Fitting a minibinder to a Halobacillus polyketide cyclase

How does a small protein grip a surface that mixes grease with charge? This site on a polyketide cyclase from Halobacillus sets nonpolar side chains, which favor burial, beside acidic ones, which are costly to take out of water.

Target sequence: MFEAKTVSVTINRPMEEVYRFVHEPMNLPAWAKSFCLSVAKKDDEWVVETEDGPATIRFVDDNSYGVLDHYVAMGEGAEILNPMRVIHNGPGCEVLFTLFRLPEVPEDHFMLDAAMVANDLQMLKETLEL

Starting binder, 69 residues with three helices: MENMTPAELYAEIRRLWDELQAFDAAGNKDRRERRRIARRLKRVVRRHIKVRGAFPLYLLMFIMRQANQ

Structure prediction before any mutation:
Amino acid sequence: MFEAKTVSVTINRPMEEVYRFVHEPMNLPAWAKSFCLSVAKKDDEWVVETEDGPATIRFVDDNSYGVLDHYVAMGEGAEILNPMRVIHNGPGCEVLFTLFRLPEVPEDHFMLDAAMVANDLQMLKETLEL
Amino acid sequence: MENMTPAELYAEIRRLWDELQAFDAAGNKDRRERRRIARRLKRVVRRHIKVRGAFPLYLLMFIMRQANQ
């Protein structure tokens, strides 16, 4: 069992609108700017250009439960699962991203990674609330 | 590398990443040797992700940036 940290943001937009926006990989450049320079679909894969080389991203299938889990692979590497959710909050929603600290990863590296995710979520909020 | 624990794999990642940074800081022009170090670093990272099923995304991006220079 790993230490967990859930990063979240409140977005004053309907949950379903936020879900559709995030679930569409073509929107990544608008909000996940630390990760995604550009994105294109190639042979049923979503390929993301990052400053650090190409990556692939694959969201779980469209669903009515707010599940935005996605798999990222850098180059030919194995996939990393990022657990992500959006849930109702009255007329708006909460977007949640959970990180697990691997025991061999120093706490300062873990917290830095969490801060980068928090910045992405804040950008998502700003983009959608314009 | 097949018998390395996650902790041993992460330590090897750090060692190779530091080695690559020192290689570059020294101005070493041996591109073949640099490529060898970078290739091993990428391989150990992939093995660690395979064993754990996870890795800090932004840490991974910084490592790959160095390796792909």
């Amino acid at each position: 069992m790993f230490e967990a940290k859930t990063v979240s943001v409140t977005i004053n937009r309907p949950m379903e609108e936020v879900y559709r926006f995030v679930h569409e990989p073509m929107n990544l450049p608008a909000w996940a700017k630390s990760f995604c320079l550009s994105v294109a679909k190639k042979d049923d894969e979503w390929v993301v250009e990052t400053e650090d080389g190409p990556a692939t991203i694959r969201f779980v299938d469209d669903n009515s439960y707010g599940v935005l889990d996605h798999y990222v692979a850098m180059g030919e590497g194995a996939e990393i699962l990022n657990p992500m959710r959006v849930i109702h909050n009255g007329p708006g929603c909460e977007v949640l991203f959970t990180l697990f600290r691997l025991p061999e990863v120093p706490e300062d590296h873990f917290m830095l990674d969490a801060a980068m995710v928090a910045n992405d979520l804040q950008m998502l909020k700003e983009t959608l609330e314009l | 590398m097949e018998n390395m624990t996650p902790a041993e794999l992460y330590a090897e990642i750090r060692r190779l990443w530091d080695e690559l940074q020192a290689f570059d800081a020294a101005g070493n022009k041996d591109r073949r040797e640099r490529r060898r170090i970078a290739r091993r670093l990428k391989r150990v990272v992939r093995r660690h992700i395979k064993v754990r099923g996870a890795f800090p995304l932004y840490l991974l991006m910084f490592i790959m940036r160095q390796a792909n220079q």

Each trial makes one or two swaps in the best design so far. All structures and binding effects here are computed estimates that experiments would have to confirm.

Problem: Binder Tyr58, in helix 3, rests against target Ser34, Asp113, Met116 and Val117 and hydrogen-bonds to Asp120. What does Y58F do?

Solution: It underperforms in silico, with no reliable bound structure. Phenylalanine lacks only the hydroxyl, so the bond to target Asp120 probably matters.

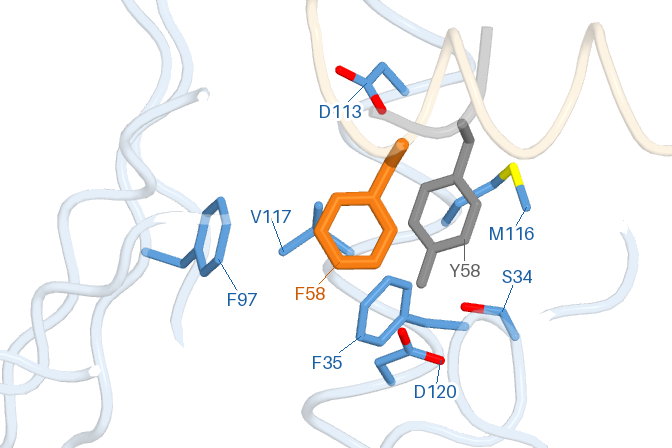
Y58F, old side chain gray and new orange, with target residues including Asp113 and Asp120 in blue. Only one of the repeated predictions is pictured each time, with dashes for its possible hydrogen bonds; the text follows the consensus of the predictions, so the two can differ.

Problem: In binder helix 1, Pro6 grazes target Glu104, while Tyr10 covers target Glu104, Val105 and Pro106 and hydrogen-bonds to His109. How do P6T and Y10L fare?

Solution: The pair underperforms badly in silico, leaving its placement uncertain. Losing the broad aromatic ring may be responsible, though neither swap is tested alone.

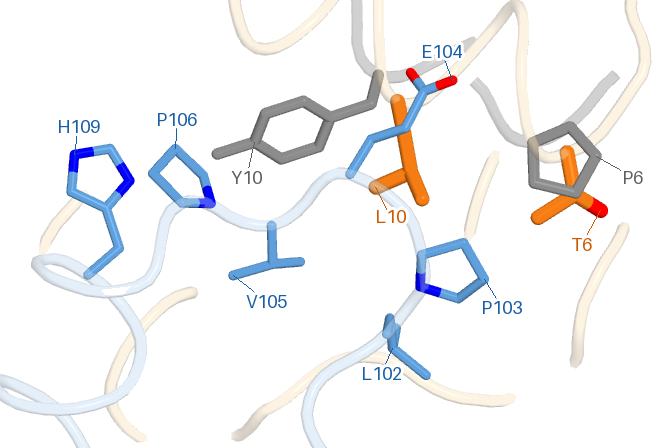
P6T and Y10L near target Glu104, Pro106 and His109.

Problem: In binder helix 3, Leu57 touches target Phe35, and Leu60 touches target Met74. What follows from L57E and L60R?

Solution: This variant falls far behind in silico and cannot be placed with confidence. Both swaps bring charge to nonpolar partners, a likely penalty.

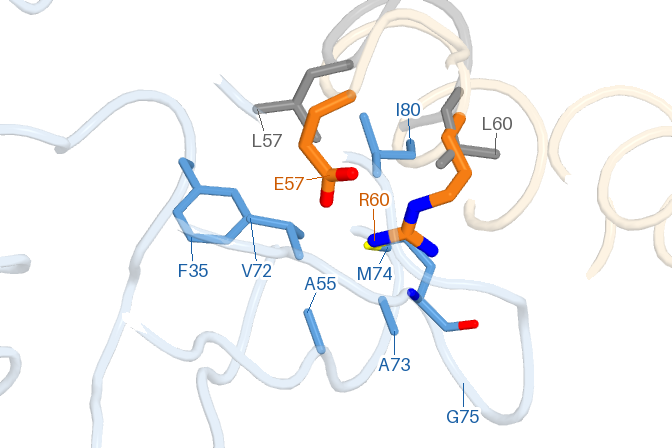
L57E and L60R overlaid on the earlier pose, near target Phe35 and Met74.

Problem: Binder Tyr58 bonds to target Asp120, and binder Met61, a turn later, meets target Phe35 and Met74. What about Y58K with M61K?

Solution: The design greatly underperforms in silico, and no clear binding mode emerges. Lysine could pair with nearby acids, but probably cannot replace the lost packing.

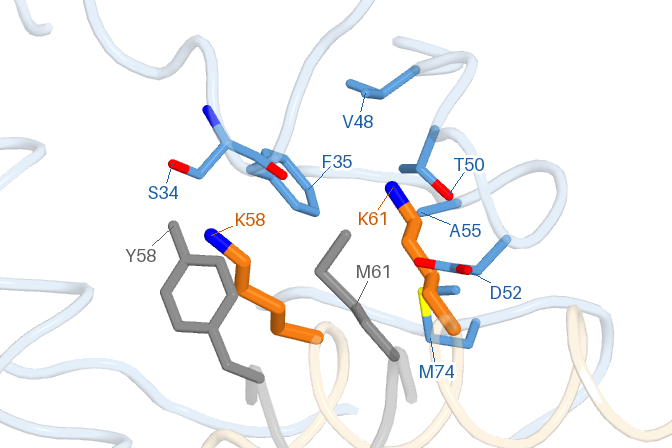
Y58K and M61K overlaid on the earlier pose, near target Ser34, Phe35 and Met74.

Problem: Binder Phe62, in helix 3, makes no lasting target contact. What happens with F62S?

Solution: It outperforms the start by a wide margin in silico and is kept. Serine also lacks a steady partner, and binder Tyr10 loses its bond to target His109, so the contacts do not explain the gain. Removing an idle, bulky ring may help the helix settle.

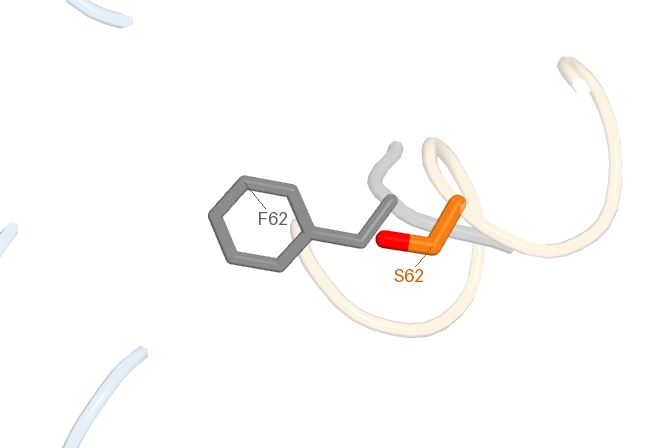
F62S, with no target residue close enough to draw.

Problem: Binder Leu57 and Leu60 still face target Phe35 and Met74, respectively. How do L57K and L60F compare?

Solution: They heavily underperform the best design so far in silico, giving no dependable pose. Charge at position 57 is again a suspect, although the larger ring at 60 could also crowd the interface.

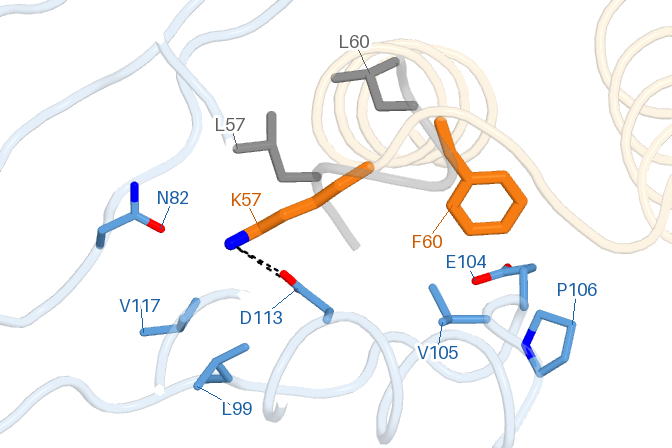
L57K and L60F with target Asn82, Leu99 and Asp113.

Problem: In binder helix 3, Leu59 touches target His109, and Arg65 forms salt bridges with target Glu51 and Asp52. What do L59R and R65K bring?

Solution: The variant underperforms sharply in silico, its position unresolved. Lysine preserves the charge at 65, so losing leucine seems the likelier cause, but arginine's forked bonding geometry may matter too.

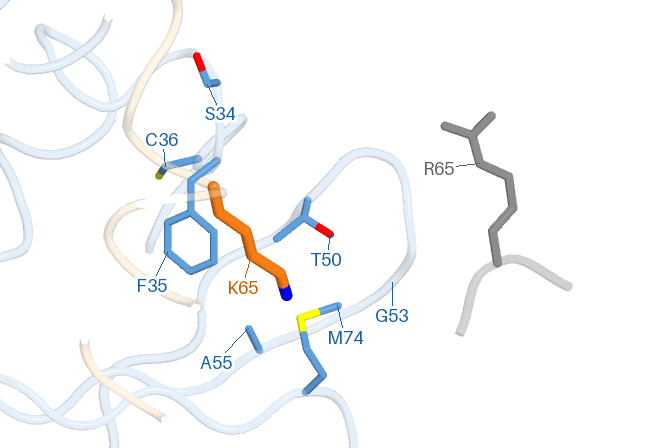
R65K overlaid on the earlier pose, near target Ser34 and Thr50.

Problem: Binder Gln21, in helix 1, has no steady partner, while Phe55, in the loop before helix 3, leans on target Ile80. What comes of Q21R and F55Y?

Solution: Together they outperform in silico, and both carry forward. Tyr55 reaches target Leu102 as well as Ile80, binder Ala54 gains target Phe100, and binder Pro56 trades target Val105 for Leu102. The repacked loop may explain this, or Arg21 may favor the acidic target from a distance.

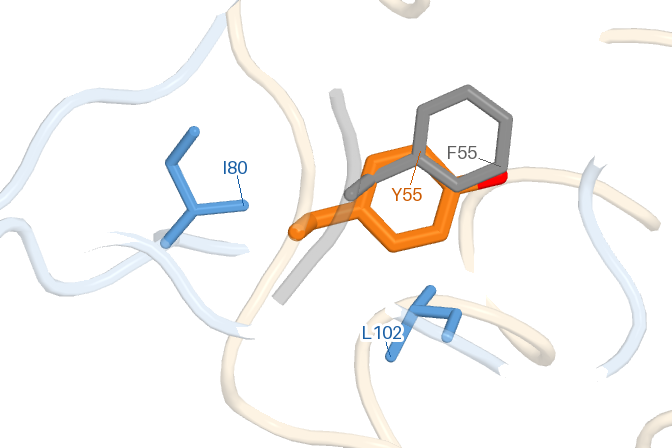
F55Y beside target Ile80 and Leu102.

Problem: Binder Tyr10 lies across target Glu104, Val105 and Pro106, and the binder loop's Pro56 meets target Leu102. What is the effect of Y10Q and P56K?

Solution: In silico, the pair underperforms severely and yields no trustworthy complex. Both swaps replace rings with flexible polar chains, which probably fit this patch poorly.

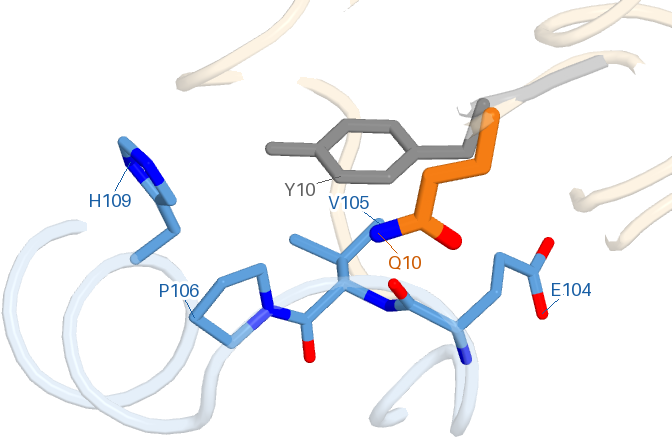
Y10Q overlaid on the earlier pose, near target Glu104, Val105 and Pro106.

Problem: Binder Arg14, in helix 1, now lacks a stable contact, while binder Tyr55 touches target Ile80 and Leu102. Where do R14S and Y55V lead?

Solution: The result strongly outperforms in silico and becomes the best design so far. Val55 keeps both partners, and Ser14 just brushes target His109. The binder shifts, bringing its Tyr10 and Trp17 against that histidine and restoring the Tyr10 hydrogen bond, while helix 2 sheds some contacts. Either smaller side chain might permit this reseating.

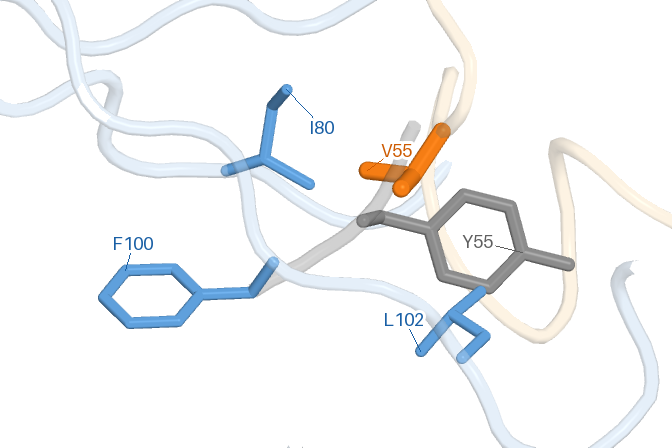
Y55V among target Ile80, Phe100 and Leu102.

Problem: Binder His48, in helix 2, hydrogen-bonds to target Glu104, and binder Met61 contacts target Asp52 and Met74. How do H48T and M61I perform?

Solution: They underperform in silico. Thr48 has no steady partner, Ile61 retains only target Met74, and binder Tyr10 leaves target His109. The shorter, branched replacements may lack the necessary reach.

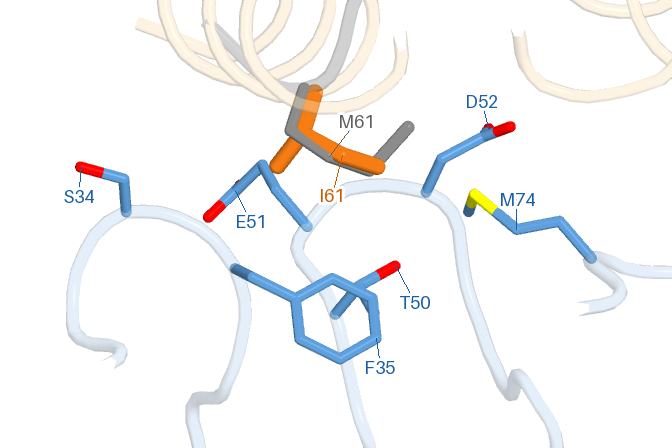
M61I near target Asp52 and Met74.

Problem: Binder Lys50, in helix 2, forms a salt bridge with target Glu76, and the binder loop's Ala54 touches target Met74. What do K50L and A54E change?

Solution: This design underperforms by a large margin in silico, with no settled placement. Removing a charge pair and adding an acid near an acidic surface could both hurt.

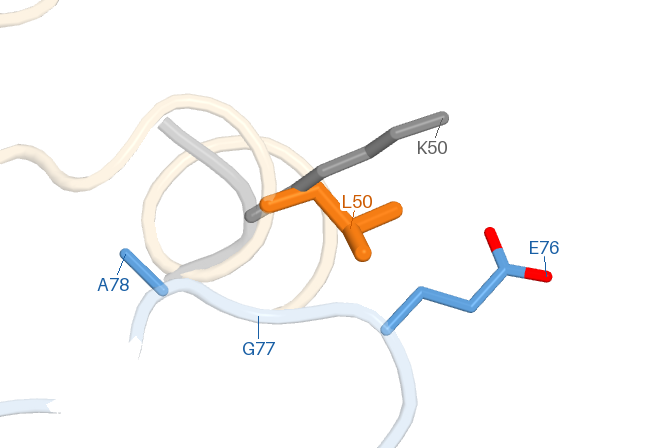
K50L overlaid on the earlier pose, near target Glu76, Gly77 and Ala78.

Problem: Late in binder helix 3, Arg65 forms a salt bridge with target Glu51, and Asn68 hydrogen-bonds to the same residue. What about R65I and N68D?

Solution: The pair greatly underperforms in silico, and its pose is uncertain. Attraction to target Glu51 plausibly gives way to repulsion.

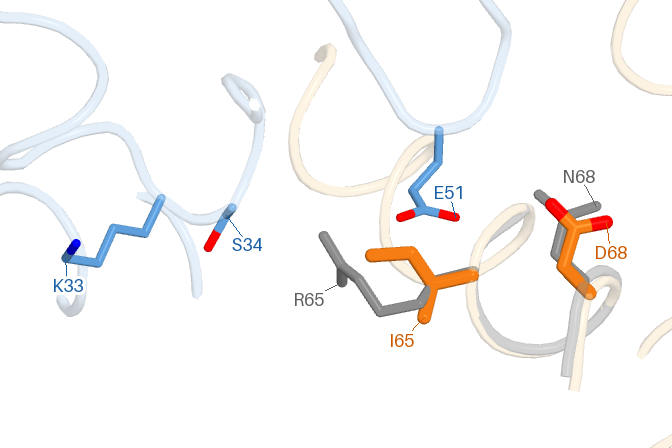
R65I and N68D overlaid on the earlier pose, near target Lys33, Ser34 and Glu51.

Problem: Binder Ala7, in helix 1, skims target Glu104, while binder Leu57 rests on target Phe35. How does A7I with L57E turn out?

Solution: It underperforms badly in silico, without a credible bound arrangement. Every variant charged at 57 has fared poorly, suggesting a nonpolar preference, though each carries a second swap.

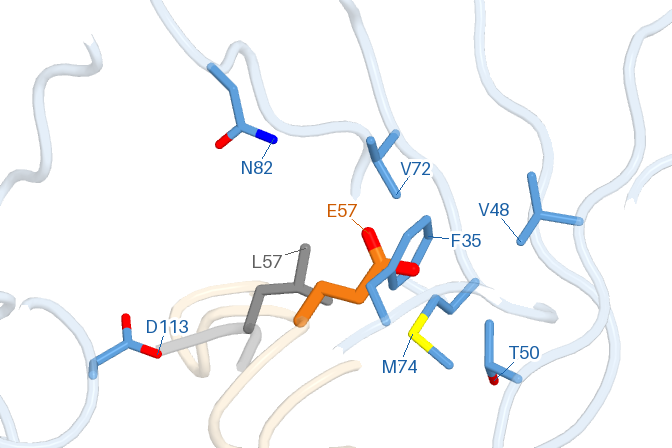
L57E overlaid on the earlier pose, near target Phe35, Val72 and Met74.

Problem: The binder loop's Pro56 now sits against target Val105 and Asp113. What does P56A do?

Solution: Alanine underperforms proline in silico. It hardly reaches target Asp113, and binder Tyr58 loses its bond to target Asp120. Proline's rigidity may help position the start of helix 3.

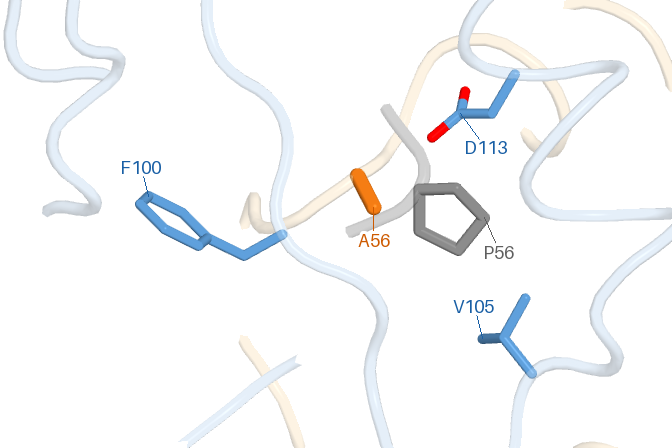
P56A near target Phe100, Val105 and Asp113.

Problem: Binder Ile49, in helix 2, lightly touches target Asp52, Met74, Gly77 and Ala78, and binder Met61 presses on the first two. What follows from I49V and M61Q?

Solution: In silico, the variant underperforms steeply. The binder shifts, with Val49 on target Met74 and Gln61 hydrogen-bonding to target Asp52 and the Glu51 backbone. Binder Arg46 loses its salt bridge to target Asp52, a cost the new bonds may not repay.

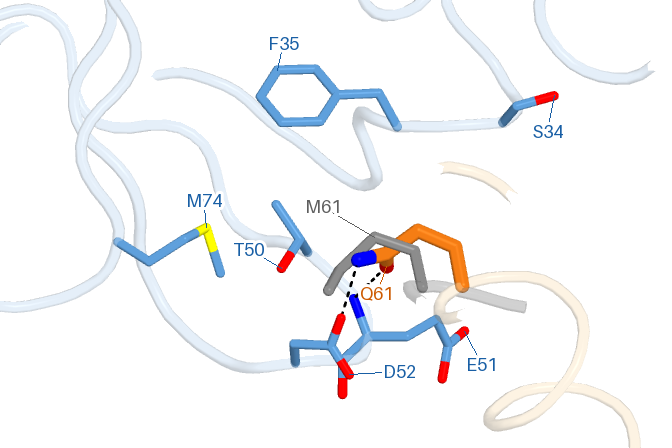
M61Q near target Ser34, Glu51 and Asp52.

Problem: Binder Ser62 now touches target Met116, while binder Arg65 pairs with target Glu51. How do S62D and R65H fare?

Solution: They underperform heavily in silico, leaving no reliable pose. Adding aspartate and replacing arginine with mostly neutral histidine probably makes helix 3 a poorer match for the target's acids.

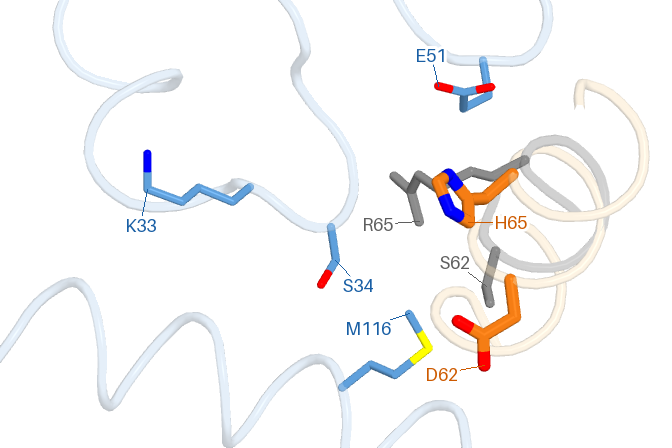
S62D and R65H overlaid on the earlier pose, near target Glu51 and Met116.

Problem: Binder Pro56 contacts target Val105 and Asp113, and binder Leu59 contacts target His109, Leu112 and Asp113. What happens with P56R and L59T?

Solution: The design underperforms by a wide margin in silico. Arg56 reaches target Phe35, Val72 and His70, and Thr59 hydrogen-bonds to target Asp113 and the His109 backbone. However, binder Leu57 leaves target Phe35, and binder Arg46 loses its salt bridge. These losses probably outweigh the added bonds.

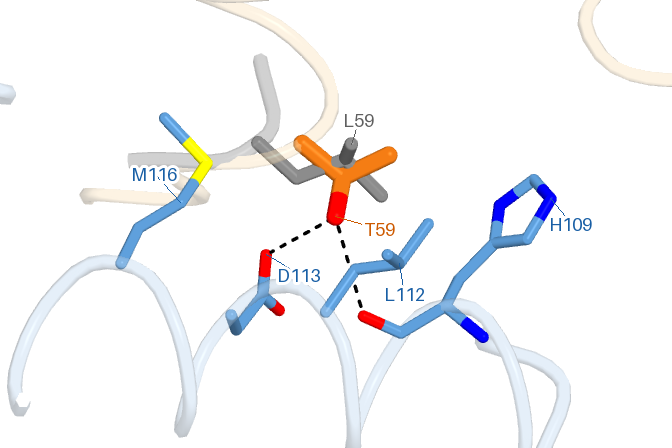
L59T near target His109, Leu112 and Asp113.

The overall best design comes from the tenth trial. It carries R14S, Q21R, F55V and F62S, and far outperforms the start in silico, with a confidently predicted interface.

Final sequence: MENMTPAELYAEISRLWDELRAFDAAGNKDRRERRRIARRLKRVVRRHIKVRGAVPLYLLMSIMRQANQ

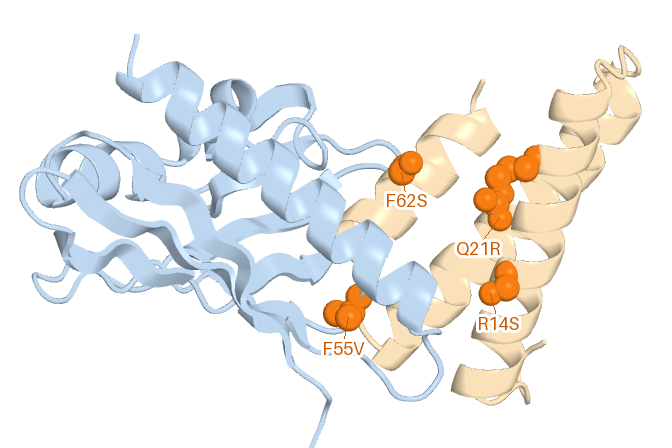
The final complex, target pale blue and binder pale orange, with changed side chains as orange spheres.

The predictions favor a core built from the binder's loop and helix 3: rigid Pro56, nonpolar Leu57 and Leu59, long Met61, and Tyr58 with its hydroxyl on target Asp120. Binder Tyr10 and Trp17 add aromatic packing around target His109. Compact valine suffices at binder position 55, and small serine suits 62 and possibly 14.

Around that core, the models favor positive or hydrogen-bonding partners for the target's acids: binder Arg46 for target Asp52, Lys50 for target Glu76, His48 and Arg52 for target Glu104, and Arg65 and Asn68 for target Glu51. They disfavor charge in the core, added acids facing the site, and trading nonpolar packing for hydrogen bonds, though these lessons rest mostly on paired swaps.